Tuning a nanobody against a Paracoccaceae host attachment protein

The starting design is a 117-residue nanobody with no reliably predicted way of sitting on its target, a host attachment protein from Paracoccaceae. Every structure and binding outcome here comes from a predictive model, and none is measured.

The target, possibly one domain of the full protein: MSGLFRGTWIVVACPDGAMILENAGCMRNPDLRLIDRMDAPDTPRPEGWATLPEVTDRSRLATTALAAQLVGRLAREAARGRAERLVLAAPTPLLDAIRARLDEELRARVVLALPKTLTRQPLGKIVTEVNAALGQAA

The starting nanobody: EVQLVESGGGLVQPGRSLTLSCAASGFSFSFSALGWYRQAPGKQRELVAAIFEGRAKYADSVKGRFTISRDNAKNSIYLQMNSLRPEDTALYYCAAIELAEIVREYWGQGTQVTVSS

In silico complex, binder last:
Amino acid sequence: MSGLFRGTWIVVACPDGAMILENAGCMRNPDLRLIDRMDAPDTPRPEGWATLPEVTDRSRLATTALAAQLVGRLAREAARGRAERLVLAAPTPLLDAIRARLDEELRARVVLALPKTLTRQPLGKIVTEVNAALGQAA
Amino acid sequence: EVQLVESGGGLVQPGRSLTLSCAASGFSFSFSALGWYRQAPGKQRELVAAIFEGRAKYADSVKGRFTISRDNAKNSIYLQMNSLRPEDTALYYCAAIELAEIVREYWGQGTQVTVSS
């Protein structure tokens, strides 16, 4: 059974940052509330690493760093008994980076992985997109 | 505890080959950028080769002669050095950037490579 149940967490992310949202409403009347907002982290540039492909491709490094930060936050929340159901929405490279870092417990909590950038959309549009994708997965 | 342990250095004649190895432990090897650096006497440390997510980059001076590779199952990184020249003489370091929630940098102690007749 798929749906945007009460307590479902929605992570929307792009290379610039992420929002973590929770549905505080019910499935028929969702009410997304902001749990946290994250900016892409300042990745340290160790001396001598400035010429690595990852440094010259700042988008890939930022994607990897943000994914690590997001998964660390989700793991801490899961350890506190939160984030029981997860929806992930991000562009494919970032989505893949996030999914690769999930441990078995967190991976089991993901009910939808949507390869779309929704970070700049109104909350109502995010609900619409997530519900549409959950309906198609049925 | 994090460890990066290089091996395989030594004295070799010009034109010969040498393989450096680096055994890693204590960090998220699979999610790290990995590389080999070298420092010759009186010179600054320079990148020799780096690998991240299956992509490799080489210093111009070693392209076509050196090959970096990684084995995630053994938590190891390698540098195959062919057609060695006296100019390749240096202390070679294994290095990693762990791309975890806190980004950390790790360095080995280095292994000496000397190319001489």
């Amino acid at each position: 059974m798929s749906g945007l149940f009460r307590g479902t967490w929605i992570v929307v992310a792009c290379p610039d940052g992420a929002m973590i949202l929770e549905n505080a409403g019910c499935m028929r009347n969702p009410d997304l509330r902001l749990i946290d907002r994250m900016d892409a982290p300042d990745t340290p540039r160790p001396e001598g690493w400035a010429t690595l492909p990852e440094v010259t491709d700042r988008s890939r490094l930022a994607t990897t760093a943000l994914a690590a930060q997001l998964v660390g936050r989700l793991a801490r929340e899961a350890a506190r008994g939160r984030a029981e159901r997860l929806v992930l929405a991000a562009p494919t490279p970032l989505l893949d980076a996030i999914r690769a870092r999930l441990d078995e417990e967190l991976r089991a909590r993901v009910v939808l992985a949507l390869p779309k950038t929704l970070t700049r959309q109104p909350l109502g549009k995010i609900v619409t997109e997530v519900n549409a994708a959950l309906g198609q997965a049925a | 505890e994090v460890q990066l342990v290089e091996s395989g250095g030594g004295l070799v004649q010009p034109g010969r080959s040498l393989t450096l190895s680096c055994a890693a432990s204590g960090f998220s090897f699979s999610f790290s950028a990995l590389g080999w650096y070298r420092q010759a006497p009186g010179k600054q440390r320079e990148l020799v080769a780096a690998i991240f997510e299956g992509r490799a980059k080489y210093a111009d001076s070693v392209k076509g002669r050196f090959t970096i590779s990684r084995d995630n199952a053994k938590n190891s990184i390698y540098l195959q050095m062919n057609s060695l020249r006296p100019e390749d003489t240096a202390l070679y370091y294994c290095a990693a950037i762990e791309l975890a929630e806190i980004v950390r940098e790790y360095w080995g102690q280095g292994t000496q490579v000397t190319v001489s007749s």

Numbering runs sequentially along each chain and follows no antibody scheme. All mutations are in the binder, whose recognition loops are CDR1, CDR2 and CDR3. Each mutant is compared with its parent, the best design so far, and only an improvement is carried forward.

Is complex formation favoured by p.Ala100Ile, which enlarges a CDR3 residue with no established partner? It is predicted to be disfavoured. Isoleucine adds branched, nonpolar bulk, but without a settled pose no contact explains the loss.

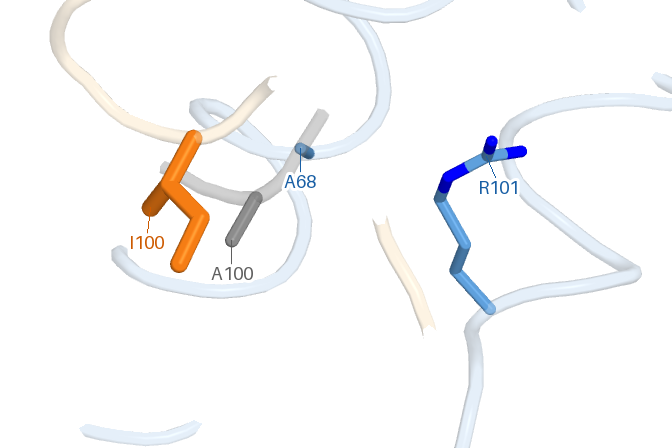
The p.Ala100Ile site, with the old side chain gray, the new one orange, and target Ala68 and Arg101 blue. These views use one predicted model apiece and draw its polar contacts as dashes; only those that persist from model to model count as bonds in the text.

How is binding affected by p.Ile97Arg, also in CDR3? Negatively, the model predicts. A long, charged side chain may be a poor substitute for a compact hydrophobic one.

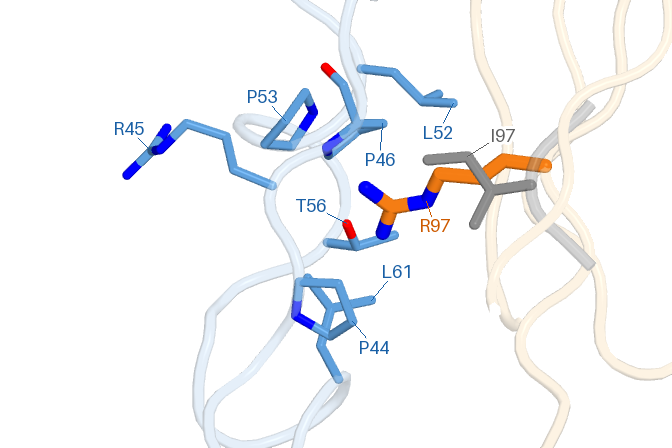
Binder p.Ile97Arg with target Pro44, Pro46, Leu52 and Leu61.

Would p.Phe52Glu, in CDR2, be expected to raise or lower binding? Lower it, most likely. Its partners are uncertain, but exchanging a ring for a carboxylate may remove useful packing surface.

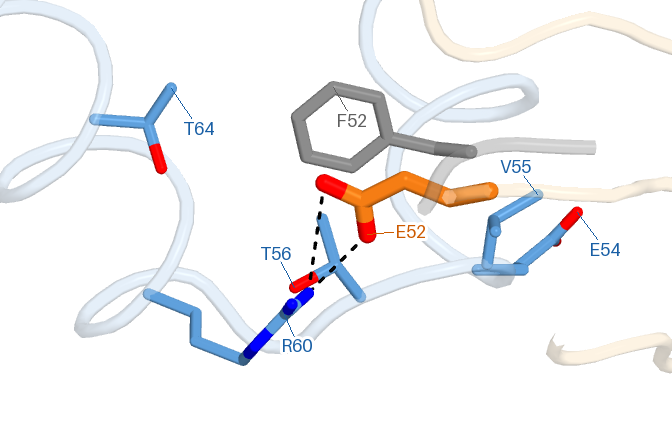
Binder p.Phe52Glu with target Glu54, Val55, Arg60 and Thr64.

Where does p.Ile97Phe land relative to the parent? Below it, in the prediction. Phenylalanine is also nonpolar, so hydrophobicity alone seems insufficient at this CDR3 position.

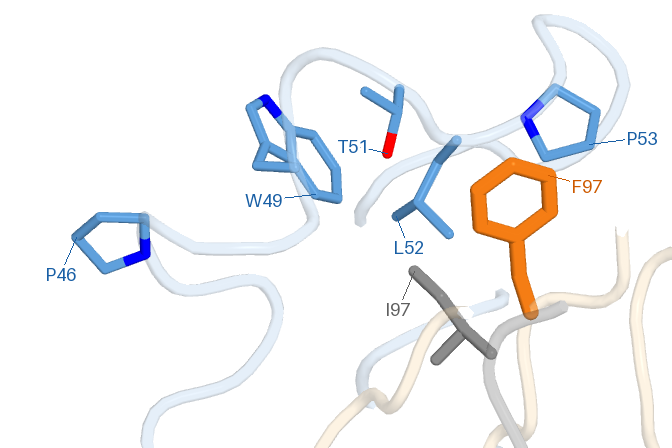
Binder p.Ile97Phe with target Pro46, Trp49 and Leu52.

Does p.Phe52Tyr, which adds a hydroxyl to the CDR2 ring, favour or disfavour the complex? Neither: predicted formation is about the same, and the parent stays. Keeping the ring may be why tyrosine is tolerated where glutamate is not.

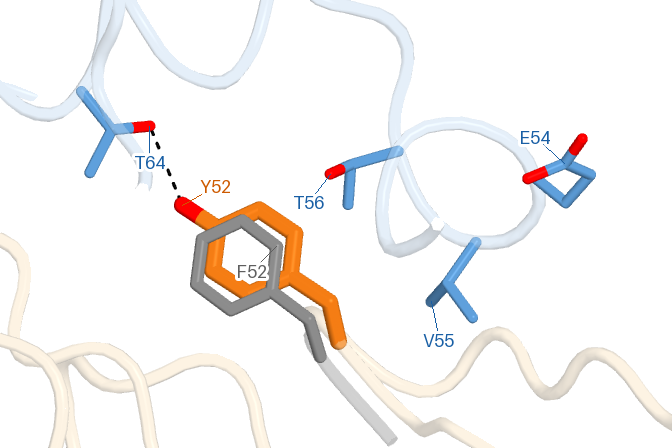
Binder p.Phe52Tyr with target Glu54, Val55, Thr56 and Thr64.

How does binding respond to p.Phe31Asn, in CDR1? It is predicted to suffer. A small polar amide cannot supply the broad nonpolar face of phenylalanine, which may be the cost.

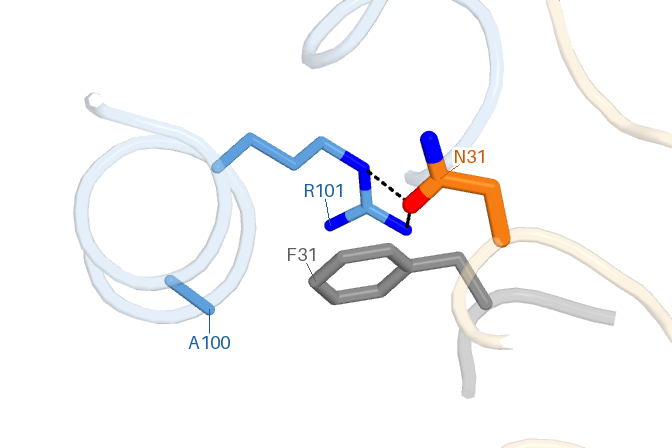
Binder p.Phe31Asn with target Ala100 and Arg101.

Should p.Ile97Gln, a neutral but polar change in CDR3, raise or lower predicted binding? It lowers it. With arginine and phenylalanine also falling short, the position appears to prefer both the shape and the nonpolar character of isoleucine.

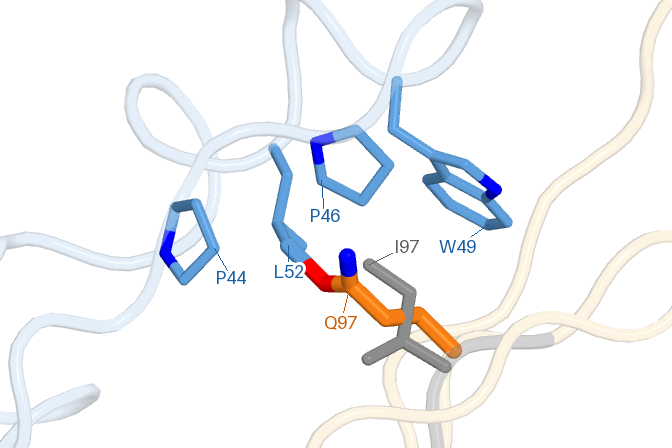
Binder p.Ile97Gln with target Pro44, Pro46, Trp49 and Leu52.

Where does the CDR2 mutant p.Phe52Leu stand against the parent? The model places it below. Leucine is hydrophobic but has no ring, and since only tyrosine matches phenylalanine here, a flat aromatic face probably matters.

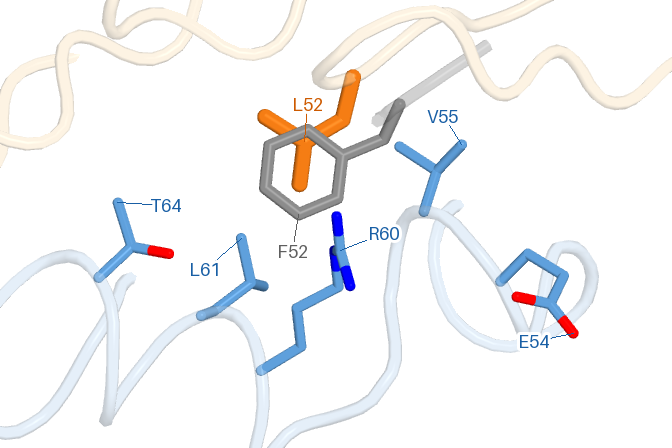
Binder p.Phe52Leu with target Val55, Arg60, Leu61 and Thr64.

Is the complex favoured or disfavoured by p.Ala96Leu, at the base of CDR3? Disfavoured, as computed. A larger side chain might crowd the foot of the loop, though there is no dependable pose to confirm it.

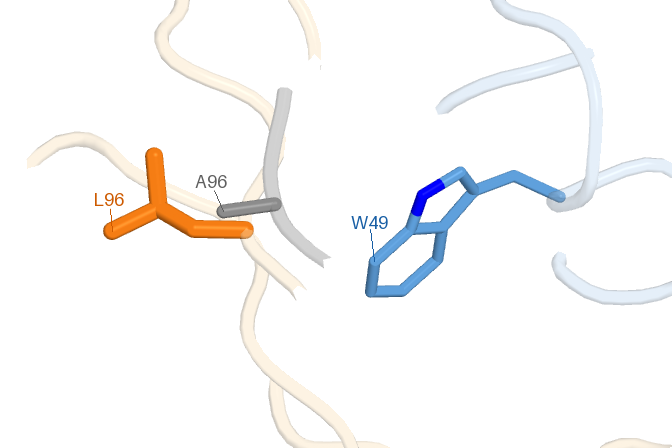
Binder p.Ala96Leu with target Trp49.

How is binding affected by p.Ala100Trp, which puts a large ring system in CDR3? The predicted effect is negative. As with isoleucine, extra hydrophobic bulk seems unhelpful at this position.

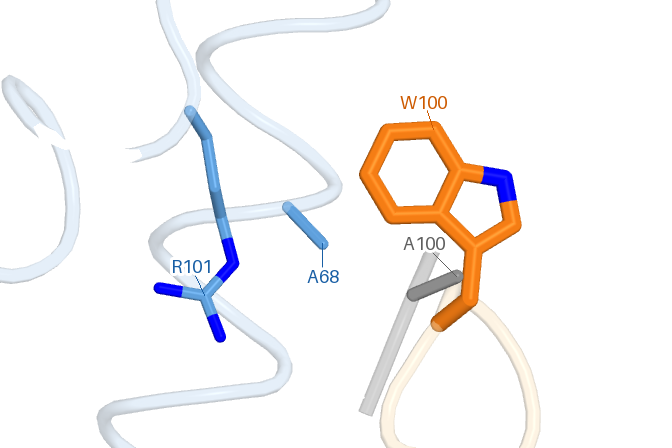
Binder p.Ala100Trp with target Ala68 and Arg101.

Would p.Phe31Tyr be expected to strengthen or weaken binding? Weaken it, most likely. Both tyrosine and asparagine add polarity, so this CDR1 position may prefer a wholly nonpolar ring.

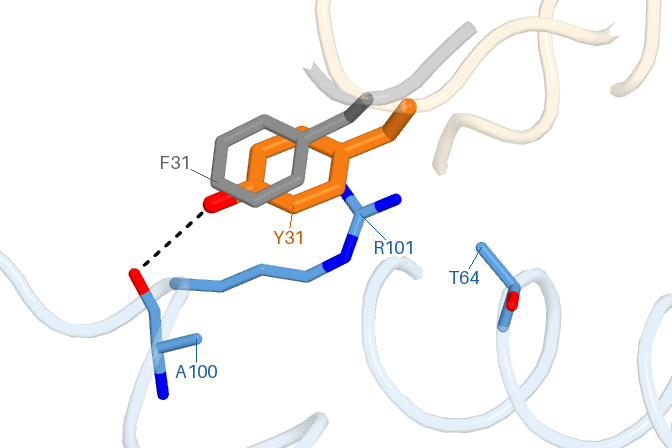
Binder p.Phe31Tyr with target Thr64, Ala100 and Arg101.

Where does p.Lys57Gly land, removing a CDR2 side chain with no established contacts? Far above the parent in the prediction, and it becomes the new parent. The nanobody now takes a defined pose, with Gly57 just grazing target Leu52, Glu54 and Val55. Such light contact hardly explains so large a gain. Perhaps lysine obstructs the approach, or glycine permits a backbone shape that suits it.

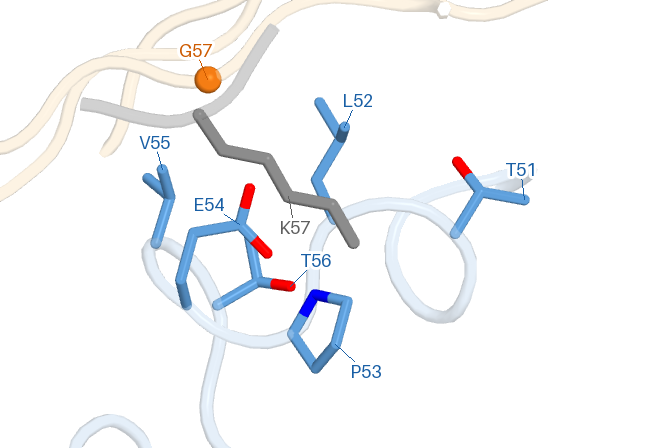
Binder p.Lys57Gly with target Leu52, Glu54 and Val55.

Is complex formation favoured by p.Ala33Val, where the CDR1 alanine rests against target Trp49? Predicted formation is essentially unaffected, so alanine stays. Valine lies against the same tryptophan, while binder Glu53 loses its hydrogen bond to target Thr64. The extra methyl groups seem to fit without bringing a net benefit.

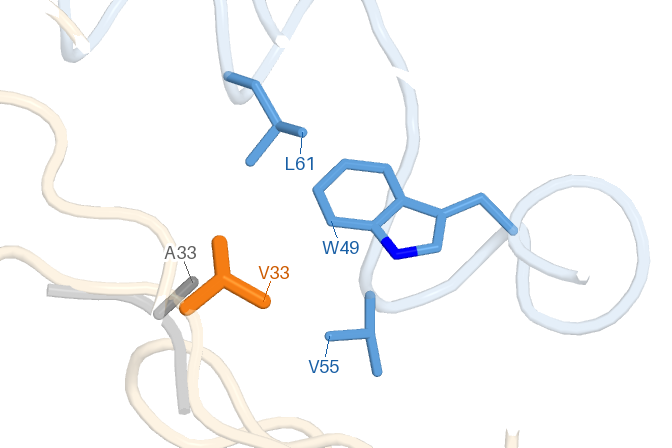
Binder p.Ala33Val with target Trp49, Val55 and Leu61.

How is binding affected by p.Ala100Glu, where the CDR3 alanine only brushes target Ala65 and Ala68? Positively, the model predicts, and the mutation is kept. Glu100 forms a salt bridge with target Arg101. Elsewhere, binder Ala50 gains packing against target Trp49 and Val55, and binder Phe52 against Trp49. Binder Glu53, Ile97 and Val103 lose their respective contacts with target Thr64, Trp49 and Pro44. Charge pairing probably drives the gain, offering something that isoleucine and tryptophan, tried in the earlier parent, cannot.

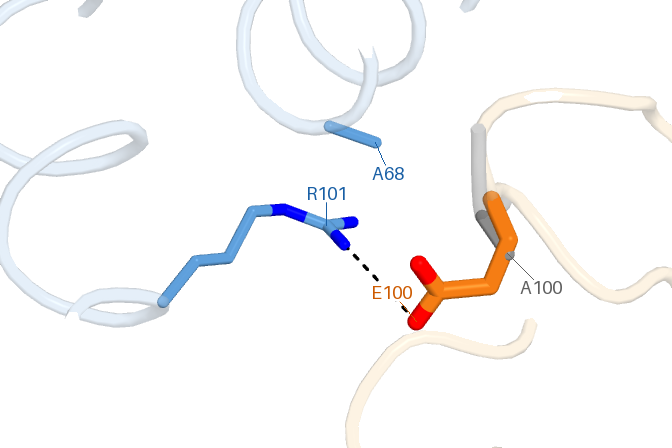
Binder p.Ala100Glu with target Ala68 and Arg101.

Would p.Val103Pro raise or lower binding, given that this CDR3 valine only skims target Thr43 and Ala65? It is expected to raise it, and this mutant becomes the parent. Pro103 nestles against target Pro41, Thr43 and Pro44. Binder Ile97 now meets target Pro44 and Trp49, and binder Glu53 regains its hydrogen bond to target Thr64. In exchange, binder Tyr37 and Phe52 lose contacts with target Trp49, and binder Arg45 loses a salt bridge to target Glu47. The proline ring may complement this proline-rich target loop while also stiffening CDR3.

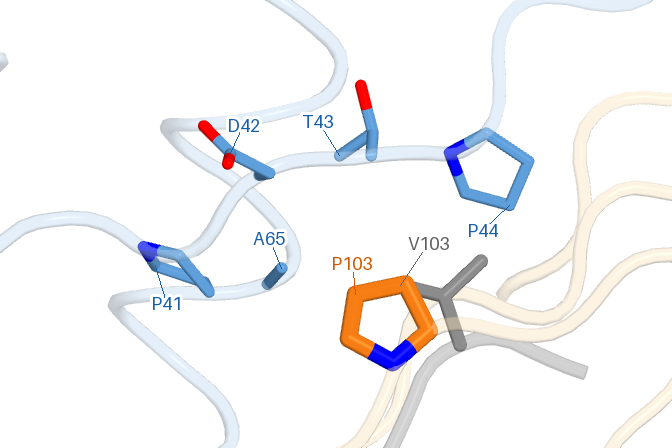
Binder p.Val103Pro with target Pro41, Thr43 and Pro44.

In CDR3, Glu101 lies against target Ala68 and Gln69, with a backbone hydrogen bond to Gln69 and a salt bridge to target Arg76. Where does p.Glu101Tyr land? Far below the parent, as modelled. Tyrosine keeps only the backbone bond. Binder Leu99 also loses its hold on target Thr43 and Arg101, meeting Ala65 instead, and the returning contacts of binder Tyr37 and Arg45 do not compensate. Losing the charge pair is the likely cause, perhaps compounded by a shift of the loop.

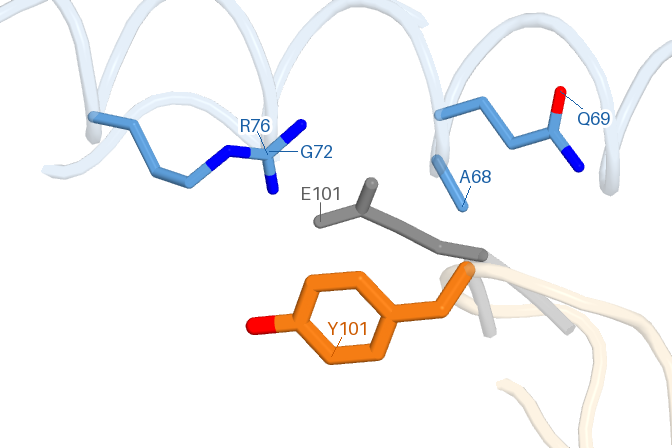
Binder p.Glu101Tyr with target Ala68, Gln69, Gly72 and Arg76.

Is the complex favoured or disfavoured by p.Glu100Phe, which replaces the glutamate paired with target Arg101? Strongly disfavoured, in the prediction. Phe100 leans on target Ala68, and binder Tyr37, Arg45 and Phe52 recover contacts. However, the salt bridge is gone, binder Leu99 loses target Thr43 and Arg101, and binder Ile97 loses target Trp49. New packing apparently cannot replace the charge.

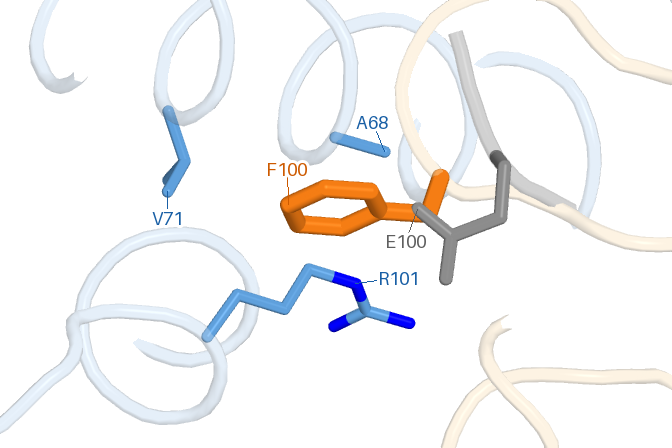
Binder p.Glu100Phe with target Ala68, Val71 and Arg101.

How is binding affected by p.Glu100Met, which swaps that same partner of target Arg101 for a flexible, neutral chain of similar length? Predicted binding falls sharply. Met100 makes only glancing contact with target Ala68. Binder Tyr37 and Arg45 recover contacts, but binder Leu99, Glu101 and Glu105 lose packing against target Thr43, Ala68 and Pro44, respectively. Since similar size is not enough, the carboxylate is probably what counts.

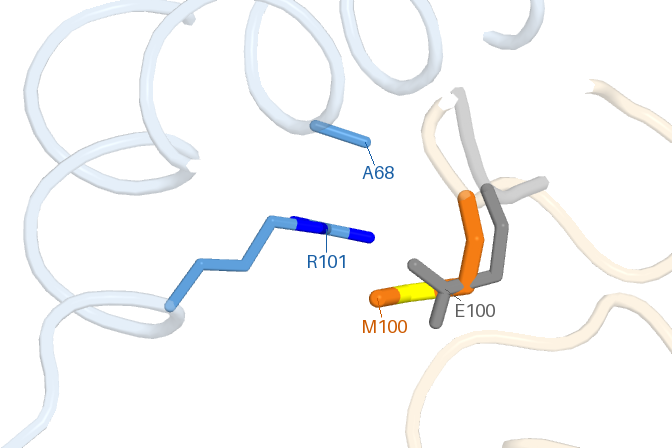
Binder p.Glu100Met with target Ala68 and Arg101.

The best design carries p.Lys57Gly, p.Ala100Glu and p.Val103Pro. It is predicted to bind far better than the start, with moderate confidence in the modelled interface.

Its sequence: EVQLVESGGGLVQPGRSLTLSCAASGFSFSFSALGWYRQAPGKQRELVAAIFEGRAGYADSVKGRFTISRDNAKNSIYLQMNSLRPEDTALYYCAAIELEEIPREYWGQGTQVTVSS

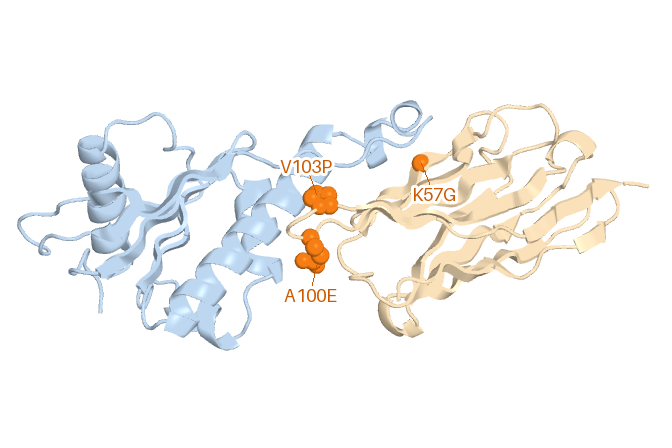
The whole final complex, with the target pale blue, the binder pale orange and the side chains that differ from the start as orange spheres.

The predictions favour a binder that meets this target's helical arginines with acidic side chains. Binder Glu100 pairs with target Arg101 and binder Glu101 with target Arg76, and every neutral replacement tried for them costs heavily. Binder Glu53 similarly pairs with target Arg60, although no mutant tests it.

They also favour well-fitted nonpolar packing. Against the target's loop, that means proline at binder position 103, over Pro41, Thr43 and Pro44, and isoleucine at 97, over Pro44, Pro46 and Trp49. Against the helices, it means phenylalanine at 31, facing target Ala100 and Arg101, and an aromatic ring at 52, facing target Arg60, Leu61 and Thr64. The preferences at 31, 52 and 97 are less certain because they come from mutants without a settled pose.

At binder position 57, glycine is strongly favoured over lysine, and alanine suffices at 33. The changes to avoid, according to the predictions, are leucine at 96, added polarity at 31 or 97, a ring at 97, loss of the ring at 52 and, above all, trading the acids at 100 and 101 for uncharged bulk.